# Refining a minibinder against a MarR family regulator

The target is a MarR family winged helix-turn-helix transcriptional regulator from Eubacteriales.

Target sequence: MYNLTHTQFVILAVIEELTEQKICVTQKKISDFSMIDVMTISSTVRLLEKKELICRLPSKTDTRANSLSNTKVGKETLSKAVKTVDKIDAEFFFENKQKNTDFQKDLLRLIRKNKEI

Starting minibinder sequence: SSLRFLLIRILRAARRGQSEDVILGMLSFLLALIKEEVEGAEEDIEEIEEAVEEIESSSNPKEEYKELLDEVEELMSKYGV

Every structure and every effect on binding described here comes from computation rather than experiment.

## 1. E37Q

Does E37Q disrupt the binder's association with the target? No, predicted association is essentially unaffected. Binder Glu37, on helix 2, only grazes target Ile111 and Lys115, and the neutral glutamine makes no lasting contact. Binder Val22 also loses its packing against target Phe94. The charge at position 37 seems to contribute little, and the starting design remains the current lead.

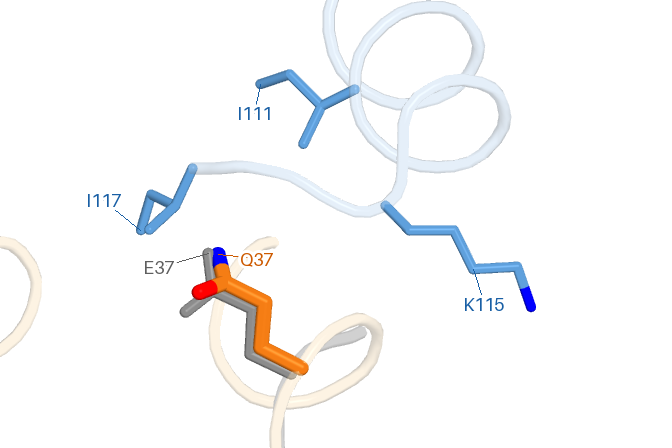
E37Q is shown with the old side chain in gray, the new one in orange, and target Ile111, Lys115 and Ile117 in blue. The close-ups each come from a single predicted structure, whose polar contacts are dashed; a bond that most other predictions lack is treated as absent in the text.

## 2. D70Y

What consequence does D70Y have for binding? Predicted binding becomes stronger. Binder Asp70, on helix 4, has no stable contact with the target, whereas tyrosine reaches just far enough to brush target Glu17 and Gln21. Such light contact is a thin explanation, and removing a negative charge near an acidic patch may also help. This candidate becomes the current lead.

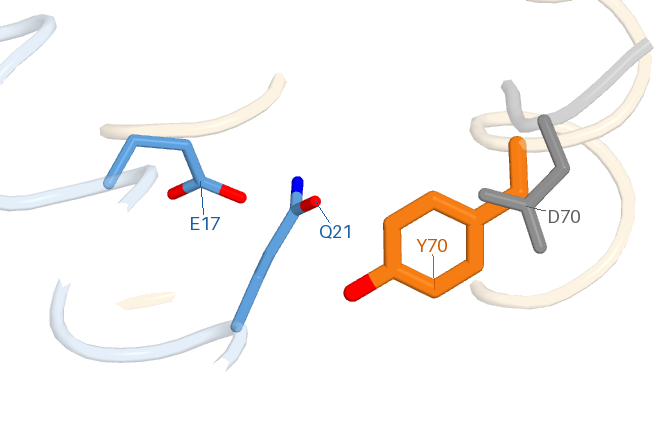
D70Y is shown beside target Glu17 and Gln21.

## 3. A32V

How is A32V expected to bind relative to the current lead? Binding is likely impaired. Binder Ala32, on helix 2, makes no persistent contact, while valine rests against target Lys105. The added contact does not explain the decline, although valine's branched side chain generally suits a helix less well than alanine's. The mutation is dropped.

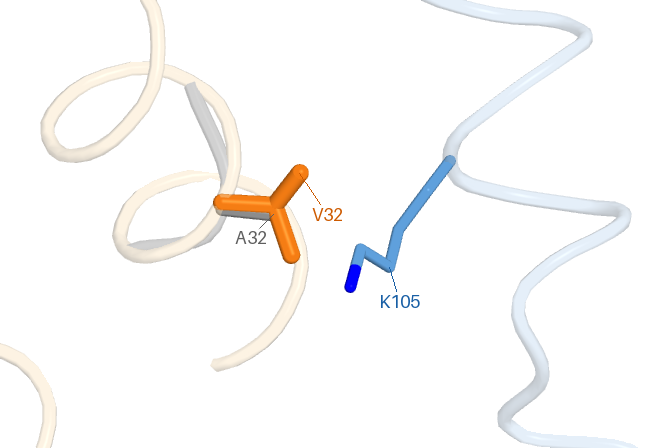
A32V is shown near target Lys105, with the old binder overlaid on the new pose.

## 4. G80R

Is binding impaired by G80R? No, it is predicted to be preserved. Binder position 80, in the terminal loop, skims target Met35 as either glycine or arginine. Elsewhere, binder Arg16 gains a hydrogen bond to target Ser79 and packing against Lys83, while binder Arg12, Asp21 and Val22 each lose some packing. These shifts may offset one another, and the current lead stays as it is.

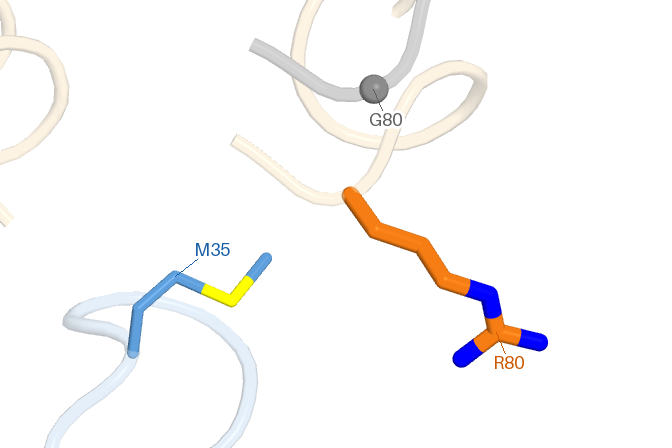
G80R is shown next to target Met35.

## 5. Q18M

Does Q18M disrupt association with the target? No, modelled association is about the same. Binder Gln18, in the loop after helix 1, hydrogen-bonds to the backbone of target Asp86. Methionine gives up that bond and instead lies against target Asp86, Asp89 and Ala90, apparently an even trade. Binder Val22 also loses contact with target Asp89, and binder Glu56 loses its salt bridge to target Lys97. The current lead keeps Gln18.

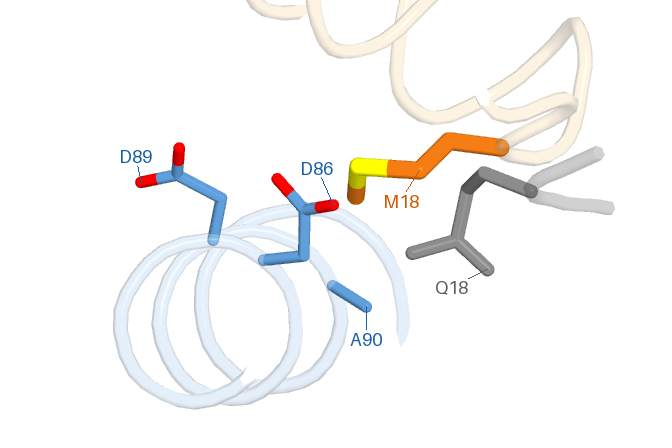
Q18M is shown with target Asp86, Asp89 and Ala90.

## 6. R16S and S77K

What do R16S and S77K together do to binding? Computed binding becomes stronger. On helix 1, binder Arg16 packs against target Val82 and forms a salt bridge with Asp86. The much smaller serine holds that same aspartate through a hydrogen bond. Binder Arg12 now meets target Val82, and binder Gln18 settles against target Asp86, suggesting that serine leaves its neighbors more room.

Binder position 77, on helix 4, has no steady contact before or after, though lysine could complement the target's acidic surface from a distance. Neither mutation can be credited alone, and both enter the current lead.

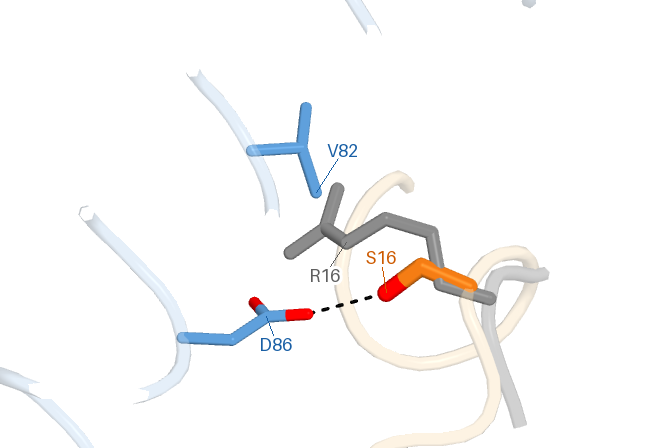
R16S is shown beside target Val82 and Asp86.

## 7. R9N and R12H

How should R9N with R12H compare with the current lead? Binding is likely to be severely impaired. On helix 1, binder Arg9 contacts target Val85 and pairs with Asp89. Binder Arg12 lies against target Ala13, Glu16 and Val82 and forms salt bridges with Glu17 and Glu20. The candidate cannot be placed reliably on the target, so its new contacts are unknown. The shorter side chains may fail to reach these partners, but their effects cannot be separated. Both mutations are discarded.

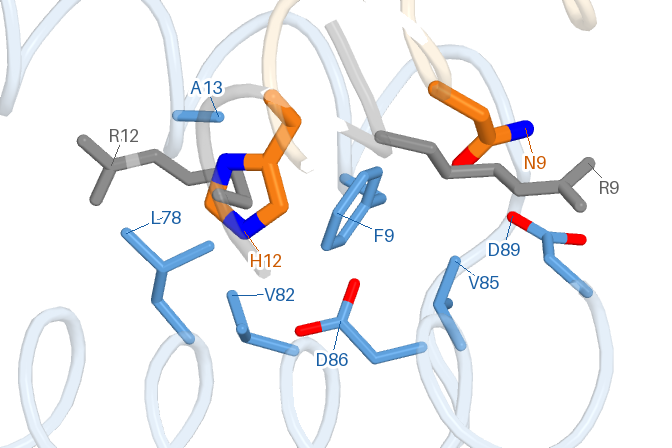
R12H and R9N are shown among target residues including Ala13, Val82, Val85 and Asp89.

## 8. R9Y and S16F

Is binding impaired by R9Y with S16F? Yes, the predicted loss is large. In the current lead, binder Arg9 forms a salt bridge with target Asp89, and binder Ser16 hydrogen-bonds to target Asp86. No trustworthy bound arrangement emerges for the candidate. Bulky, uncharged rings plausibly suit these aspartates poorly, though either mutation could be responsible. Neither is kept.

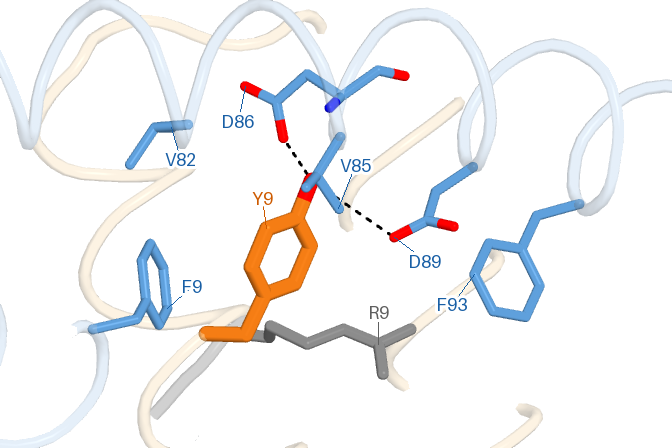
R9Y is shown with target residues including Phe9, Val85, Asp89 and Phe93.

## 9. E36H

Does E36H disrupt the binder's association with the target? No, computed association hardly changes. Binder Glu36, on helix 2, both touches target Arg112 and forms a salt bridge with it. Histidine keeps the touch without the charge pairing, which suggests that this salt bridge is dispensable. The current lead retains Glu36.

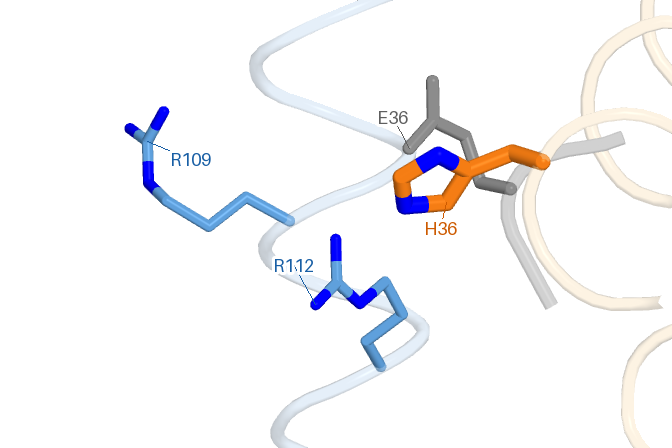
E36H is shown near target Arg109 and Arg112.

## 10. R15F

What consequence does R15F have for binding? Predicted binding becomes much weaker. Binder Arg15, on helix 1, forms salt bridges with target Glu17 and Glu20 and also leans on Glu20. With phenylalanine there, the binder's placement becomes uncertain. This single mutation ties the loss to position 15, probably because a nonpolar ring cannot replace a positive charge facing clustered glutamates. Arg15 stays.

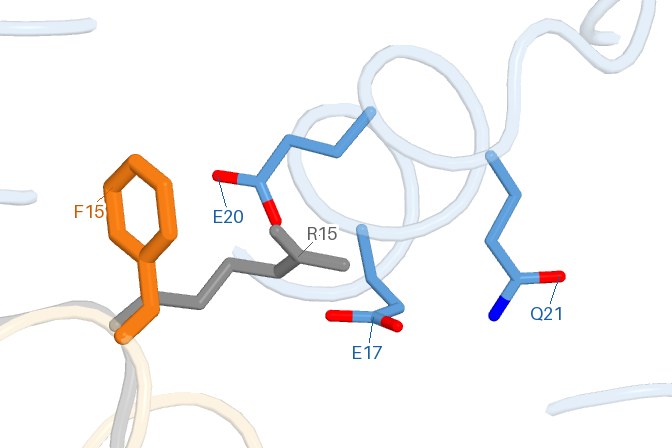
R15F is shown with target Glu17, Glu20 and Gln21.

## 11. Q18I and E73D

What outcome is expected from Q18I with E73D? Binding is likely far poorer than in the current lead. Isoleucine at binder loop position 18 still contacts target Asp86 but loses glutamine's hydrogen bond to its backbone. On helix 4, shortening binder Glu73 to aspartate leaves only a glancing contact with target Phe33, and binder Arg4 also stops packing against that residue.

Q18M gives up the same hydrogen bond without a penalty, so that bond alone is an unlikely cause. The contacts do not clearly explain so large a drop. Both mutations are rejected.

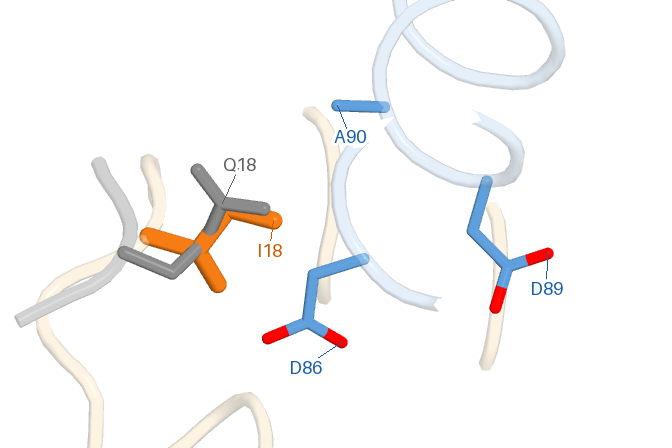
Q18I is shown beside target Asp86, Asp89 and Ala90.

## 12. S1A, E56G and V81W

Is binding impaired by combining S1A, E56G and V81W? Yes, it is predicted to be greatly impaired. At the binder's ends, Ala1 loses serine's faint contact with target Ser34 and Met35, while Trp81, like valine, only brushes target Met35. On helix 3, replacing binder Glu56 removes its packing and salt bridge with target Lys97. Binder Arg9 gains packing against target Asp89.

The Lys97 salt bridge also disappears harmlessly with Q18M, so the contacts explain little. Glycine might destabilize the helix, but no mutation is isolated here. The current lead is unchanged.

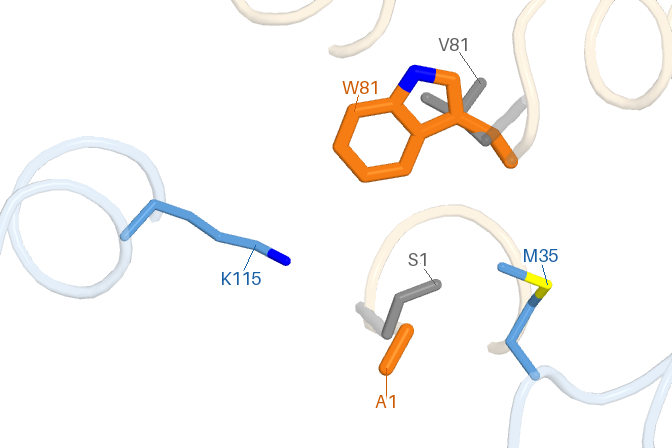
V81W and S1A are shown with target Met35 and Lys115.

## 13. R12N, D21Y and V81I

Do R12N, D21Y and V81I disrupt association? Yes, modelled association weakens. Binder Asn12 keeps arginine's contact with target Val82 but loses the packing against Ala13 and Glu16 and the salt bridges to Glu17 and Glu20. On helix 2, binder Tyr21 reaches target Glu95, where aspartate has no regular partner. Binder position 81 still just grazes target Met35. A short polar residue may fill the space at position 12 poorly, although the other mutations could contribute. None is carried forward.

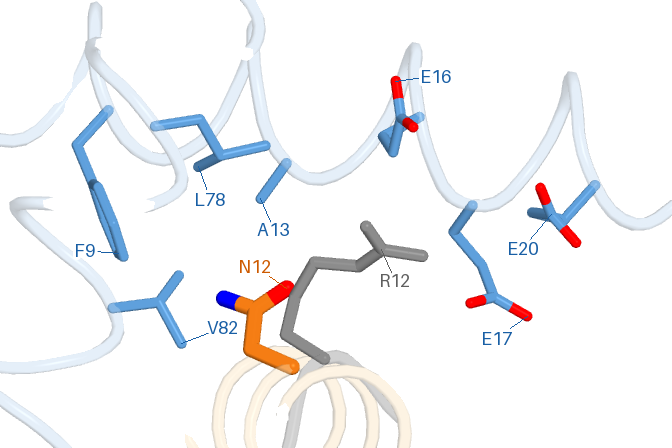
R12N is shown among target residues including Ala13, Glu16, Glu17, Glu20 and Val82.

## 14. S16A, D21E and V22T

What happens to binding with S16A, D21E and V22T? It is predicted to become far weaker. Alanine cannot make binder Ser16's hydrogen bond to target Asp86. Threonine introduces a hydroxyl where binder Val22, on helix 2, nestles against target Asp89, Ala90 and Phe94. Binder Asp21 has no steady contact to lose. The first two changes offer plausible causes, but without a dependable model of the complex they remain guesses. The candidate is set aside.

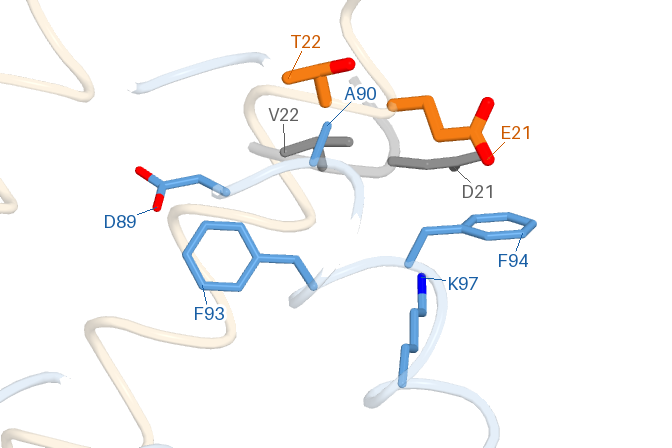
V22T and D21E are shown with target Asp89, Ala90, Phe93, Phe94 and Lys97.

## 15. L33V and E73V

How is L33V with E73V expected to fare? Binding is likely comparable to that of the current lead. On helix 2, binder Val33 preserves leucine's contact with target Leu108. Binder Val73 scarcely reaches target Phe33, against which the glutamate packs. Meanwhile, binder Tyr70 gains a hydrogen bond to target Glu17 and packing against Gln21, which may compensate. Close packing from position 73 thus appears optional in this setting. Neither mutation is adopted.

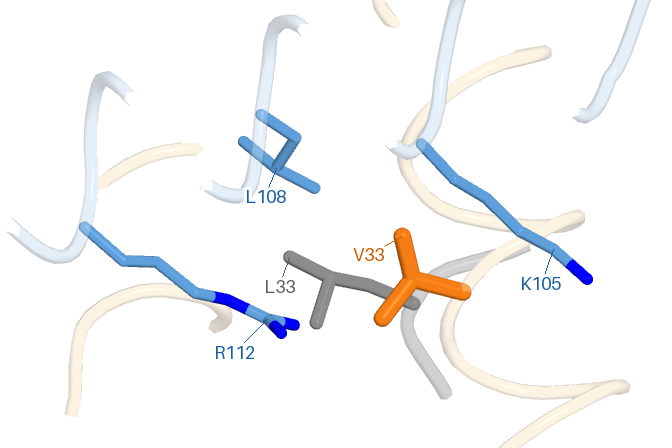
L33V is shown near target Lys105, Leu108 and Arg112.

## 16. R12M

Is binding impaired by R12M? Not at all; it is predicted to be enhanced. Binder Met12 keeps arginine's packing against target Ala13 and Val82, while giving up the contact with Glu16 and the salt bridges to Glu17 and Glu20. Binder Arg15 now rests against target Glu16, and binder Arg4 loses its packing against target Phe33.

Position 12 therefore seems to benefit more from nonpolar packing than from charge. That reading fits the histidine and asparagine candidates, which place shorter, polar groups here, though both carry other mutations. R12M joins the current lead.

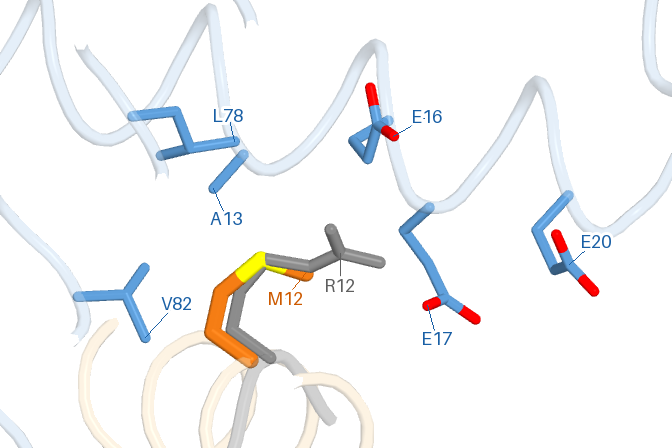
R12M is shown with target Ala13, Glu16, Glu17, Glu20, Leu78 and Val82.

## 17. F29I

Does F29I disrupt the binder's association with the target? Yes, computed association weakens. Binder Phe29, on helix 2, lies against target Phe93, Gln104 and Leu107, and isoleucine no longer reaches Leu107. Binder Val22 and Leu33 gain contacts with target Phe93 and Ile111, respectively, while binder Arg9 loses its contact with target Val85. The broad aromatic ring probably fills this largely nonpolar patch better. Phe29 is retained.

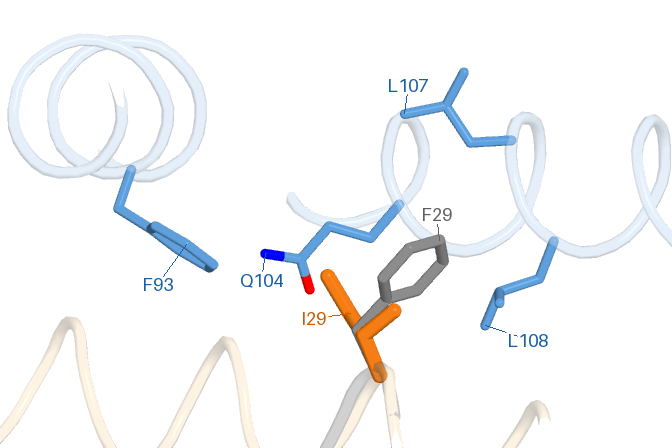
F29I is shown beside target Phe93, Gln104, Leu107 and Leu108.

## 18. A13I and R15E

What consequence do A13I and R15E have for binding? Predicted binding becomes much weaker. Binder Ala13, on helix 1, lightly touches target Asp86, while binder Arg15 engages target Glu16, Glu17 and Glu20. The candidate has no convincing bound position. A glutamate would probably be repelled by that acidic cluster, in keeping with the cost of removing the charge in R15F. Crowding by isoleucine may add to the damage. Both mutations are dropped.

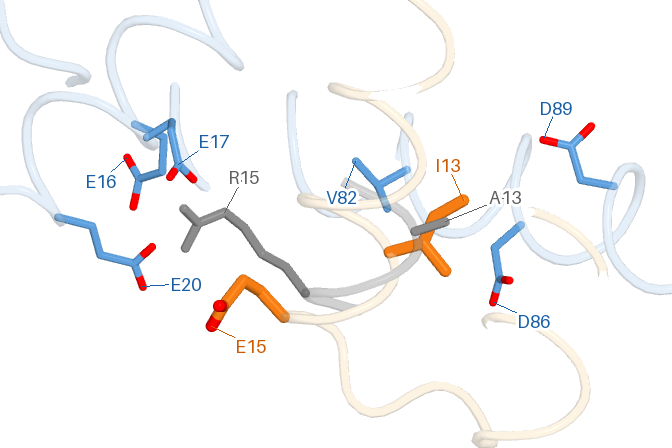
R15E and A13I are shown among target residues including Glu16, Glu17, Glu20 and Asp86.

## 19. G25N, Y65I and G80R

What is the expected outcome of G25N, Y65I and G80R? Binding is likely improved relative to the current lead. Binder Gly25, on helix 2, only skims target Phe93, Asn100 and Gln104, whereas asparagine packs against Phe93 and hydrogen-bonds to its backbone. Binder position 65, on helix 4, has no lasting contact in either form, and position 80 still brushes target Met35. Binder Arg15 exchanges packing for a salt bridge with target Glu16, and binder Glu36 loses its salt bridge to target Arg112.

G25N offers the most visible explanation, and G80R alone makes little difference in an earlier design, but the credit cannot be assigned. All three mutations are kept.

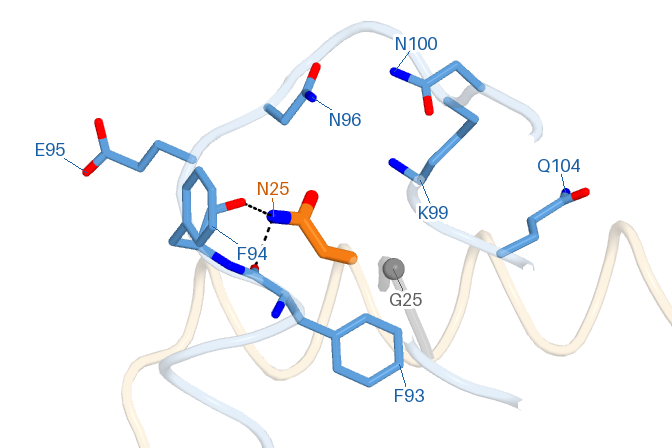
G25N is shown with target residues including Phe93, Phe94, Asn100 and Gln104.

## The resulting design

Candidate 19 is the best design overall, with predicted binding far better than at the start and a confidently modelled interface. It carries R12M, R16S, G25N, Y65I, D70Y, S77K and G80R.

Final sequence: SSLRFLLIRILMAARSGQSEDVILNMLSFLLALIKEEVEGAEEDIEEIEEAVEEIESSSNPKEEIKELLYEVEELMKKYRV

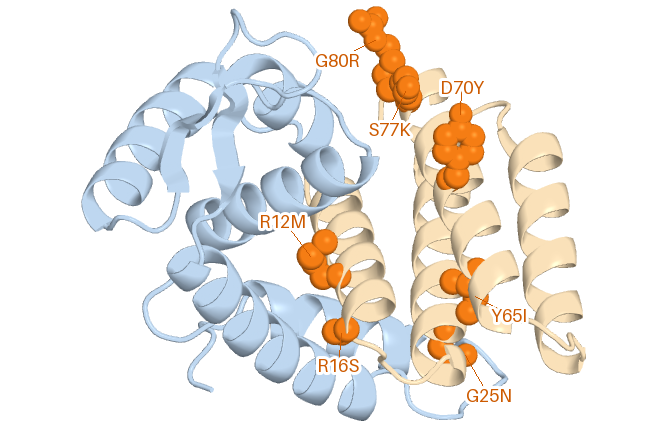
The whole final complex is shown with the target in pale blue, the binder in pale orange, and side chains that differ from the start as orange spheres.

## What this target wants from a binder

On helix 1, the predictions favor positive charges aimed at acidic patches, with nonpolar residues between them. Binder Arg15 pairs with target Glu16 and Glu20 in the final model. Binder Arg9 pairs with target Asp89, although the evidence for its importance comes only from combined mutations. Position 12 favors a long nonpolar side chain against target Ala13 and Val82, and a small hydrogen-bonding residue at position 16 appears to suit target Asp86. Binder Arg4, Phe5, Ile8 and Leu11 cover the surface around target Val10, Val14 and Phe33, but alternatives there are untested.

Beyond that helix, the favored design sets binder Gln18 against target Asp86 and binder Val22 against target Ala90. Target Phe93 is met by binder Asn25, Met26 and Phe29, with the aromatic ring preferred over isoleucine at position 29. At binder position 70, near target Glu17, tyrosine is favored over aspartate.

The predictions argue against removing the positive charge at binder position 15, shrinking Phe29 or placing valine at position 32. More tentatively, they discourage replacing binder Arg9, or putting short polar residues at position 12 and nonpolar ones at position 16. Salt bridges are best judged individually: those of binder Arg15 appear central to predicted binding, while those of binder Arg12 and Glu36 can be given up.